Substitutions in a minibinder against UPF0102 protein A3H28_01685

The binder covered a patch of exposed beta strands, the helices and loops bordering them, and the N-terminal tail of its target, UPF0102 protein A3H28_01685 from unclassified Acidobacteriota. All structures and binding outcomes described here were computed, and none was measured in an experiment.

Target sequence: MSGAVLRRQALPPAAQLGRDGEEAAYWHLREKGFIMVERNYRPAGSHTEIDLIGWDGATLVFVEVKTRGPQSPLFPEAAVDQEKERHLIAAAREYRRHAHRLSVPVRFDIVSVLASPGPAGTKMEHFRDAFRETTVAKTAR

Starting design, 77 residues: MIKFKLTLEHHGQRVTLYRDEDEKEGLFISFDGVPSALSKKELRAIAESLADALPERAEEIEETYRRLLEAKEEAEQ

In silico complex, binder last:
Amino acid sequence: MSGAVLRRQALPPAAQLGRDGEEAAYWHLREKGFIMVERNYRPAGSHTEIDLIGWDGATLVFVEVKTRGPQSPLFPEAAVDQEKERHLIAAAREYRRHAHRLSVPVRFDIVSVLASPGPAGTKMEHFRDAFRETTVAKTAR
Amino acid sequence: MIKFKLTLEHHGQRVTLYRDEDEKEGLFISFDGVPSALSKKELRAIAESLADALPERAEEIEETYRRLLEAKEEAEQ
């Protein structure tokens, strides 16, 4: 069974990760113990993509990656446009339906990536449970 | 019937990959005993992630992936 060979990947050097915020977030989550299952998922007929999908323990987590350049960021990274939230929730529902996972616990996270050429390199903040399917008003908390 | 079961400890959780011959989809991951069905694509992604995270268990993970994939493909004919 020649098709059963796994492709192994080592963690890229920090300099390589600094140019690709989604890739940096992916490896960061893996180092934190996420088991990653999908990248750039887009339901058929949708314009919305979910950047990363993975397991954090028994919770299925849908991750939005926000990448900023080295220029001054002016907006809170934890804030997400409510229309974007609704689109992400809808896309996640379609993923769960096709994967037969409608009953598993789910969570929506944001990872903010600031690519920096400075000595610290790429900086990340991970906002767990940033918004919820049943509480569009989650942004008030 | 549970087949080709591999249990790992990963970040404080018991993670198990296995096949259940009594289920048509047949491939599963469980976290502390809570199961979820897997596609072949998801099994591959998960096995790759686990083998990279647990290099000391990588050969076991790769062999289990191979057995699970072969059994799933055989059942699909």

In the starting model, helix 1 of the binder lay across the target's strand residues I35 and V37, while the binder's sheet reached I35, W55 and the neighbouring loops. Binder K41 paired with target E38, and binder D52 with target R8 and R30. The target's tail ran alongside helices 1 and 2 of the binder. In each round, a script made one substitution in the incumbent, the best design up to that point, and the variant was compared with it.

Round 1 made I46V in helix 1, and the predicted effect was positive. Valine, one carbon smaller than isoleucine, rested against the same target residues, I35 and V37. Elsewhere, binder Q13 gained a hydrogen bond to the backbone of target A58, and binder E42 met target V37, although it also approached the like charge of E38. The smaller side chain may have let the helix settle more comfortably on the strand. This variant became the incumbent.

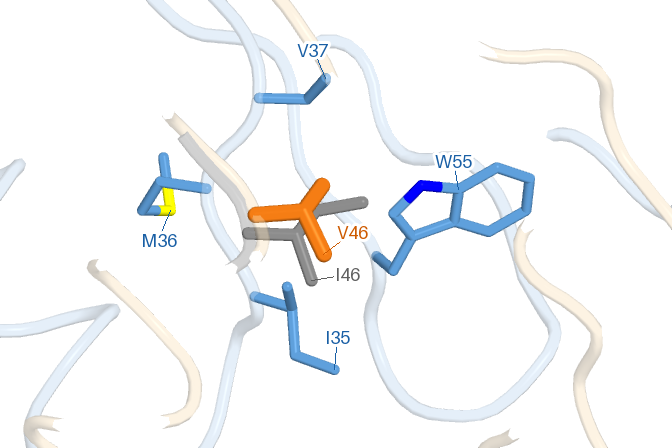
I46V beside target I35, M36, V37 and W55, with the old side chain in gray, the new one in orange and target residues in blue. Here and below, any dashes link polar atoms that lie close in one sampled model; some don't hold up in repeat predictions, and the text doesn't count them.

In round 2, L69I in helix 2 had a neutral predicted effect. Neither leucine nor its isomer held a lasting contact with the target, so moving the branch point probably changed little at the interface. The incumbent kept L69.

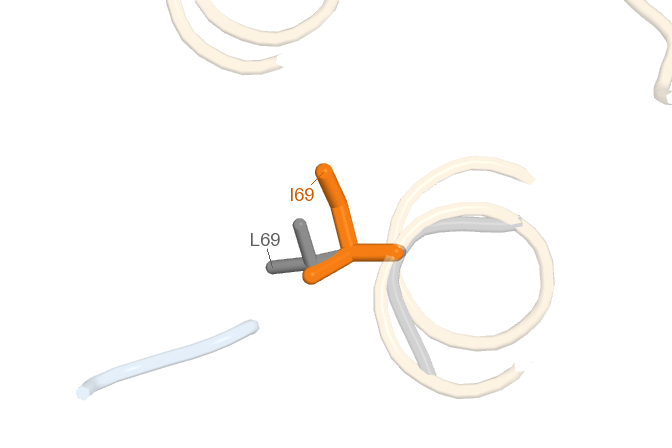
L69I, with the old binder laid onto the new pose and no target residue near enough to draw.

Round 3 introduced L50R in helix 1, with a strongly negative predicted effect. Leucine had made a hydrophobic contact with target I35, whereas the arginine variant could not be placed reliably on the target. A long, charged side chain is costly to bury and was presumably a poor partner for this nonpolar spot. The substitution was discarded.

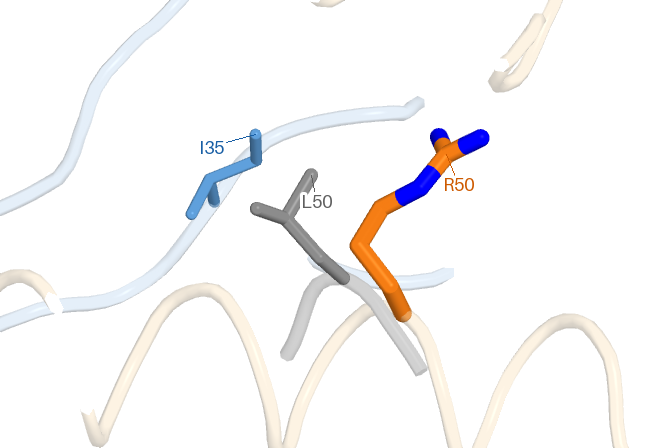
L50R shown with target I35.

For A45G, made in helix 1 in round 4, the predicted effect was neutral. The alanine methyl group had sat against target V37, while glycine only grazed M36, and binder V46 also lost its contact with V37. Binder E42, however, no longer lay close to the negative charge of target E38. Either these changes offset each other or the methyl group contributed little. Alanine was retained.

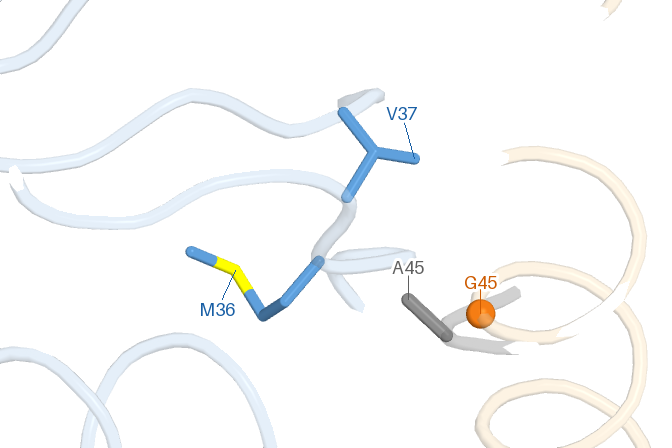
A45G next to target M36 and V37.

Round 5 tested F31L in strand 3, and its predicted effect was also neutral. The phenyl ring had spanned target I35, W55, G57 and A58, of which leucine reached only W55. Binder Q13 lost its hydrogen bond to the target backbone, and binder S36 parted from target W55. A smaller hydrophobic group apparently sufficed, though the contacts did not explain why these losses cost so little. F31 stayed.

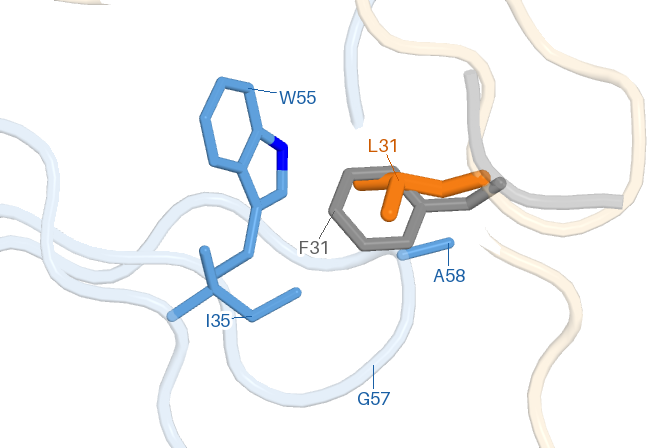
F31L among target I35, W55, G57 and A58, with the old binder superimposed on the new pose.

The predicted effect of E48D, in helix 1, was neutral in round 6. Glutamate had only brushed target R30. With the shorter aspartate the pose shifted, the backbone at position 48 formed a hydrogen bond to R30, and binder S36 formed one to target R101. The negative charge was conserved, and the rearrangement brought no net advantage, so E48 remained.

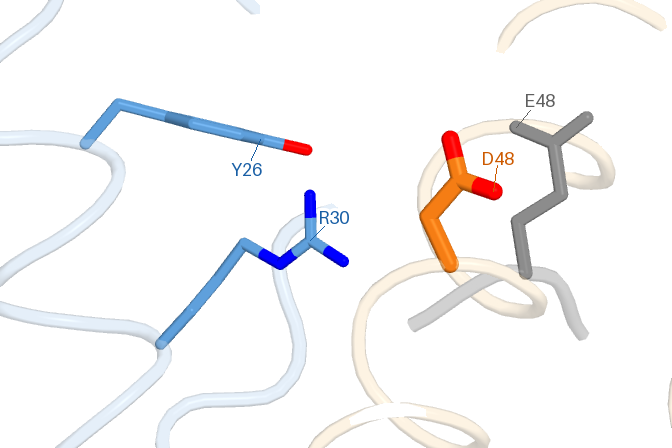
E48D near target Y26 and R30.

Round 7 placed L17I in strand 2, again with a neutral predicted effect. Neither residue engaged the target consistently. Binder E42 lost its contact with target V37, seemingly at little cost, and the incumbent was unchanged.

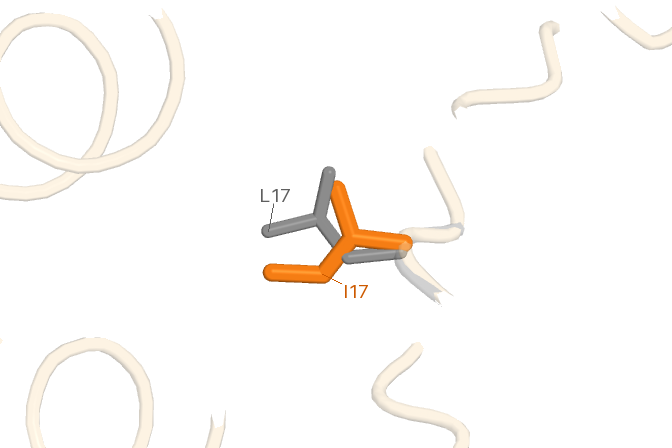
L17I, with the old binder overlaid on the new pose and no target residue within drawing range.

In round 8, A37Q in strand 4 was predicted to have a neutral effect. Alanine and glutamine both made only glancing contact with target A99 and H100. The longer polar side chain found no hydrogen-bond partner on the target, as might be expected at the rim of an interface, and it was not adopted.

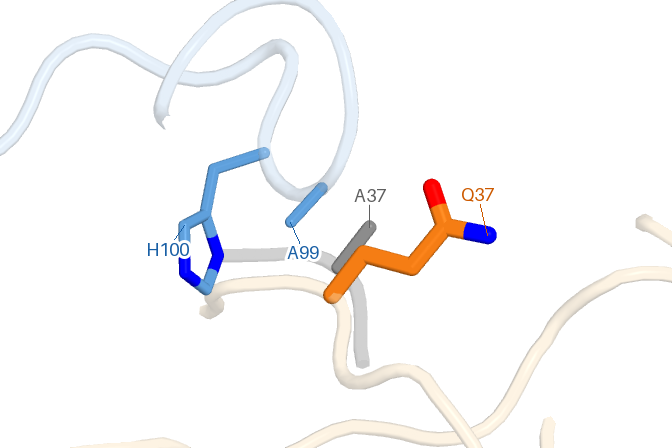
A37Q beside target A99 and H100.

Round 9 returned to that position with A37T, and the predicted effect was neutral once more. Where alanine had skimmed the surface, threonine hydrogen-bonded to the backbone of target A99, and its own backbone bonded to target R101. The pose shifted, however, separating binder H10 from target G33 and binder E42 from target V37. The polar gains may have been cancelled by the lost packing. The binder kept A37.

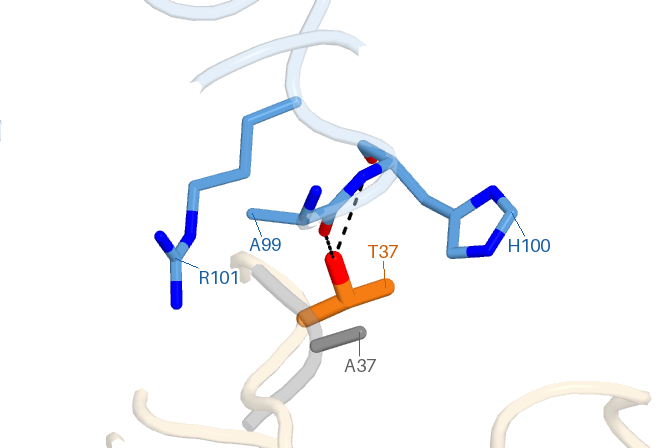
A37T with target A99, H100 and R101.

I29L, in strand 3, gave a neutral predicted effect in round 10. Both side chains leaned on target W55, which suggested that the indole ring accepted either shape of aliphatic partner. Isoleucine was left in place.

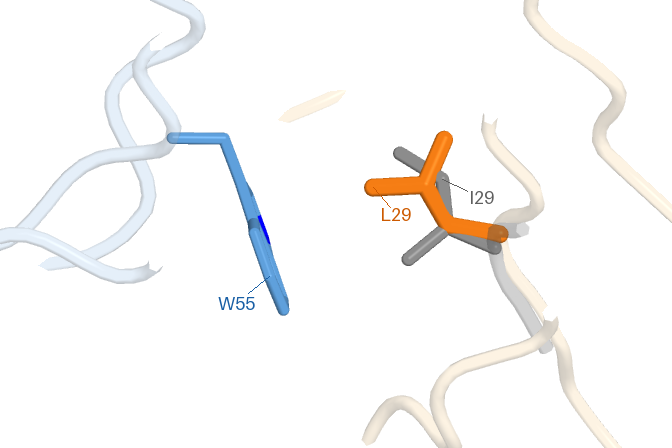
I29L alongside target W55.

Round 11 made V46Y in helix 1, and the predicted effect was strongly negative. Valine had fitted against target I35 and V37, but with tyrosine no dependable arrangement of the complex emerged. Together with the advantage of valine over isoleucine, this suggested a tight space between helix and strand, with no room for an aromatic ring. V46 was kept.

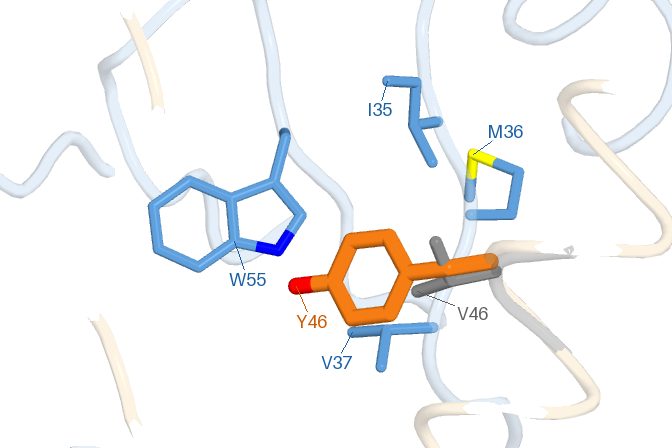
V46Y laid onto the earlier design's pose, with target I35, M36, V37 and W55.

In round 12, F31Y in strand 3 had a negative predicted effect. Tyrosine covered the same target residues as phenylalanine, namely I35, W55, G57 and A58. Binder E25 even gained a contact with target H100, and binder E62 a salt bridge with target R8, so the contacts did not account for the decline. Since leucine had been tolerated, one possible cause was the cost of placing an unpaired hydroxyl group in nonpolar surroundings. The variant was dropped.

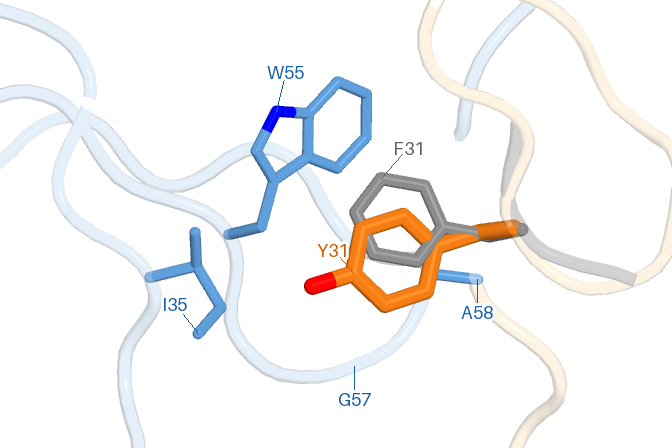
F31Y among target I35, W55, G57 and A58, with the old binder laid onto the new pose.

Round 13 introduced S49N in helix 1, with a strongly positive predicted effect. Serine had touched target I35 and hydrogen-bonded to the backbone of M36. Asparagine preserved those interactions, added packing against target R30 and M36, and formed a hydrogen bond to R30. Its longer amide side chain probably filled space that serine left open while still satisfying the strand backbone.

The change also spread to the target's tail, where binder D52 now lay against Q9 and bonded to its backbone, and binder L69 reached A4. Binder H10 lost its packing with target G33, binder Q13 lost its bond to target A58, and binder E42 was no longer close to target E38. The I46V/S49N design became the incumbent.

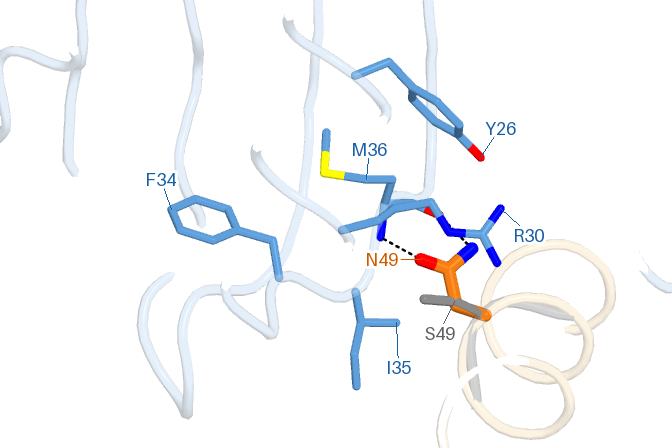
S49N with target Y26, R30, F34, I35 and M36, the old binder superimposed on the new pose.

For N49Q in round 14, the predicted effect was neutral. Glutamine retained the packing against target R30, I35 and M36 and the bond to the M36 backbone, but not the hydrogen bond to R30. Binder A45, L50 and D52 also lost packing with target V37, I35 and Q9, respectively. The advantage over serine therefore seemed to lie in what the amides shared, broader packing combined with a backbone bond, more than in the bond to R30. N49 was carried forward.

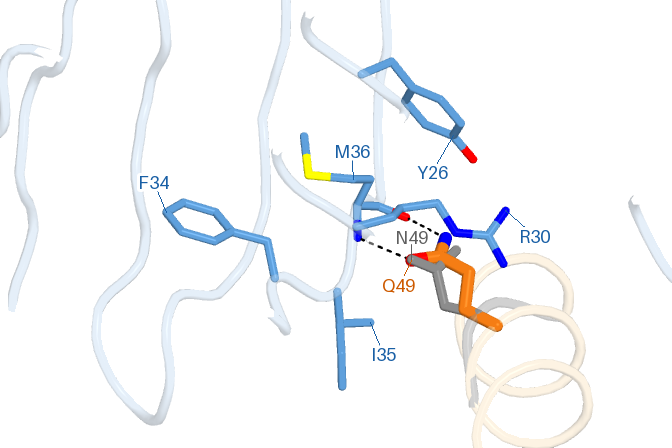
N49Q beside target Y26, R30, F34, I35 and M36.

Round 15 tested A45W in helix 1, and the predicted effect was negative. Tryptophan kept alanine's contact with target V37 and extended to Y26 and R39. Along the target's tail, though, binder R44 lost a hydrogen bond to the V5 backbone and binder D52 lost its packing with Q9, while an unfavourable approach of R44 to target R7 was relieved. The bulky ring may have disturbed the tail, which would fit the earlier tolerance of glycine. A45 remained.

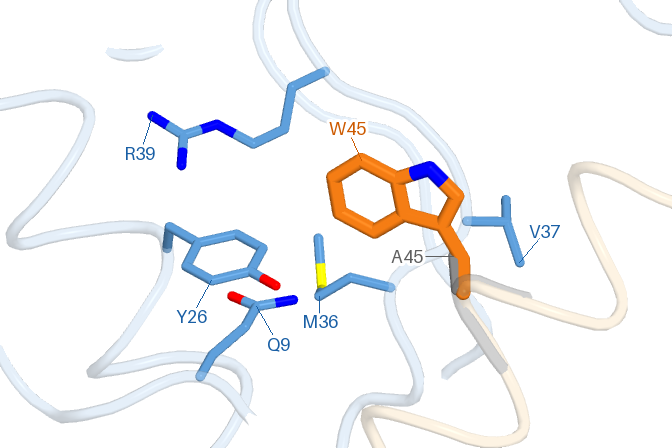
A45W with target Q9, Y26, M36, V37 and R39.

The predicted effect of E42Q, made in helix 1 in round 16, was negative. Glutamate had formed a hydrogen bond to target Y95 and a salt bridge with R101. Uncharged glutamine bonded to target Y95 and E38 and lay against Y95, but the salt bridge was gone. Binder R44, E48 and D52 also lost hydrogen bonds to the backbone of the target's tail, although binder V46 regained contact with target V37. The charge probably mattered, but its share could not be separated from the losses at the tail. E42 was retained.

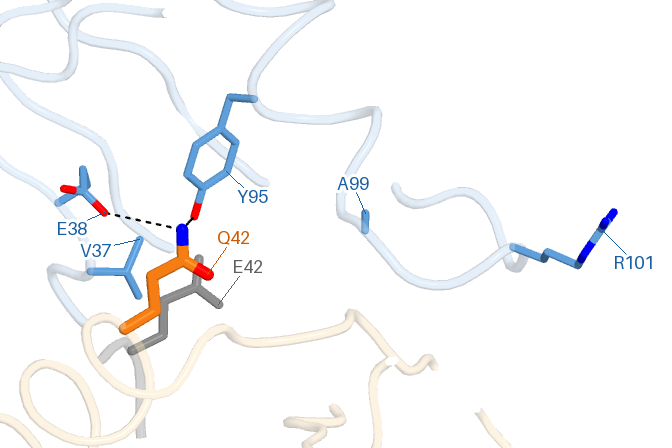
E42Q among target V37, E38, Y95, A99 and R101.

In round 17, H10Y in strand 1 produced a neutral predicted effect. Histidine had hydrogen-bonded to the backbone of target G33 and rested on I35. Tyrosine lay against both without the hydrogen bond, apparently an even trade of a polar interaction for more ring surface. The incumbent kept H10.

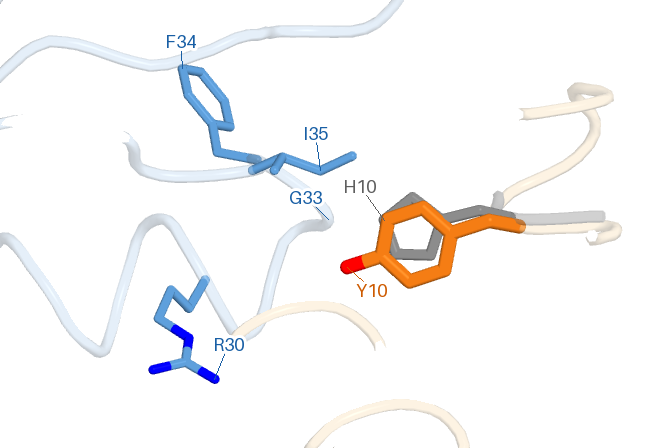
H10Y near target R30, G33, F34 and I35.

Round 18 made S39T in the loop leading into helix 1, and the predicted effect was positive. Serine had no persistent contact with the target, and threonine only just reached A99. Farther away, binder E73 gained a hydrogen bond to target S2, and binder H10 exchanged its hydrogen bond to target G33 for packing. The local contact offered little explanation, though the beta-branched side chain may have steadied the loop. The substitution joined the incumbent.

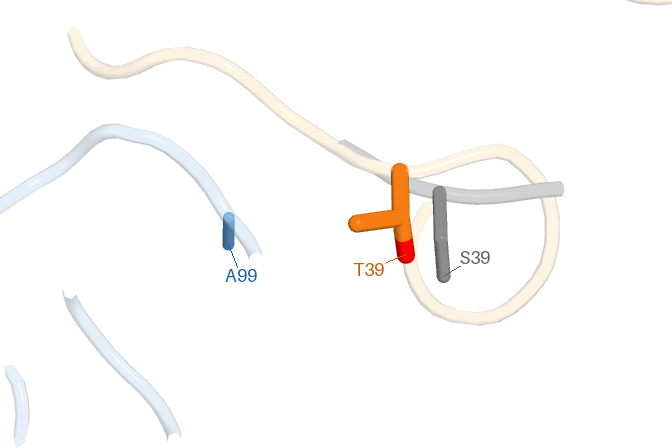
S39T next to target A99.

Round 19 introduced P55L in the loop between the binder's helices, with a strongly negative predicted effect. Proline had made only marginal contact with target R8, yet the leucine variant yielded no trustworthy model of the complex. So slight a contact was unlikely to explain the result. Proline restricts the backbone and may have held the turn that positions both helices against the target's tail. The substitution was rejected.

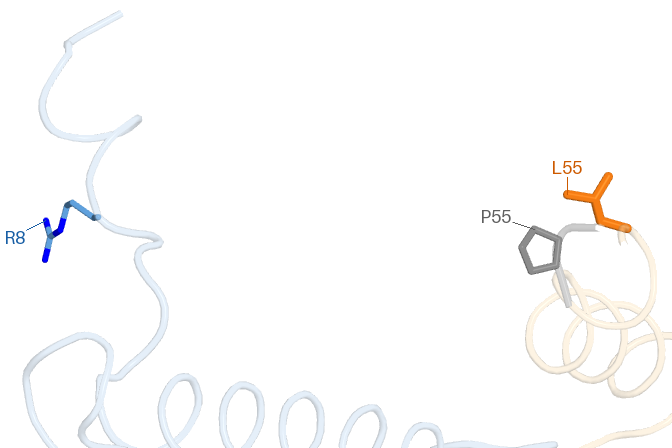
P55L shown with target R8.

The best design overall carried S39T/I46V/S49N. Relative to the start, the combined predicted effect was strongly positive, and the interface was modelled with confidence.

Final design: MIKFKLTLEHHGQRVTLYRDEDEKEGLFISFDGVPSALTKKELRAVAENLADALPERAEEIEETYRRLLEAKEEAEQ

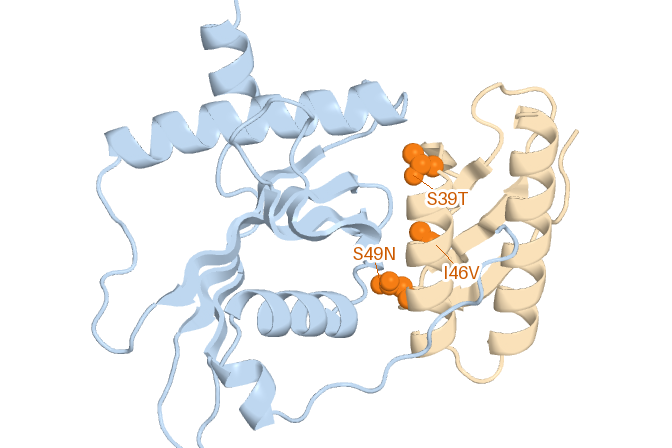
The whole final complex, with the target in pale blue, the binder in pale orange and the side chains of S39T/I46V/S49N as orange spheres.

Taken together, the predictions favoured a binder that laid a closely fitting helix across target I35, M36 and V37. On that helix, they preferred a compact hydrophobic residue at position 46, valine over isoleucine, with leucine at 50 and a small residue at 45. Position 49 was best served by asparagine or glutamine, which could bond to the backbone of target M36 while packing against R30 and I35. Glutamate was preferred at binder position 42, facing target Y95 and R101, and binder K41 and D52, which were never varied, supplied further salt bridges. On the binder's sheet, nonpolar side chains at 29 and 31 suited target W55, with some freedom of shape, and in its loops the models favoured threonine at 39 and proline at 55.

The changes to avoid for predicted binding were above all arginine at binder position 50, a large ring at 46 and leucine in place of P55, followed by tryptophan at 45, a ring hydroxyl at 31 and removal of the charge at 42. Binder positions 10, 17, 37, 48 and 69 tolerated the substitutions tried, but gained nothing from them.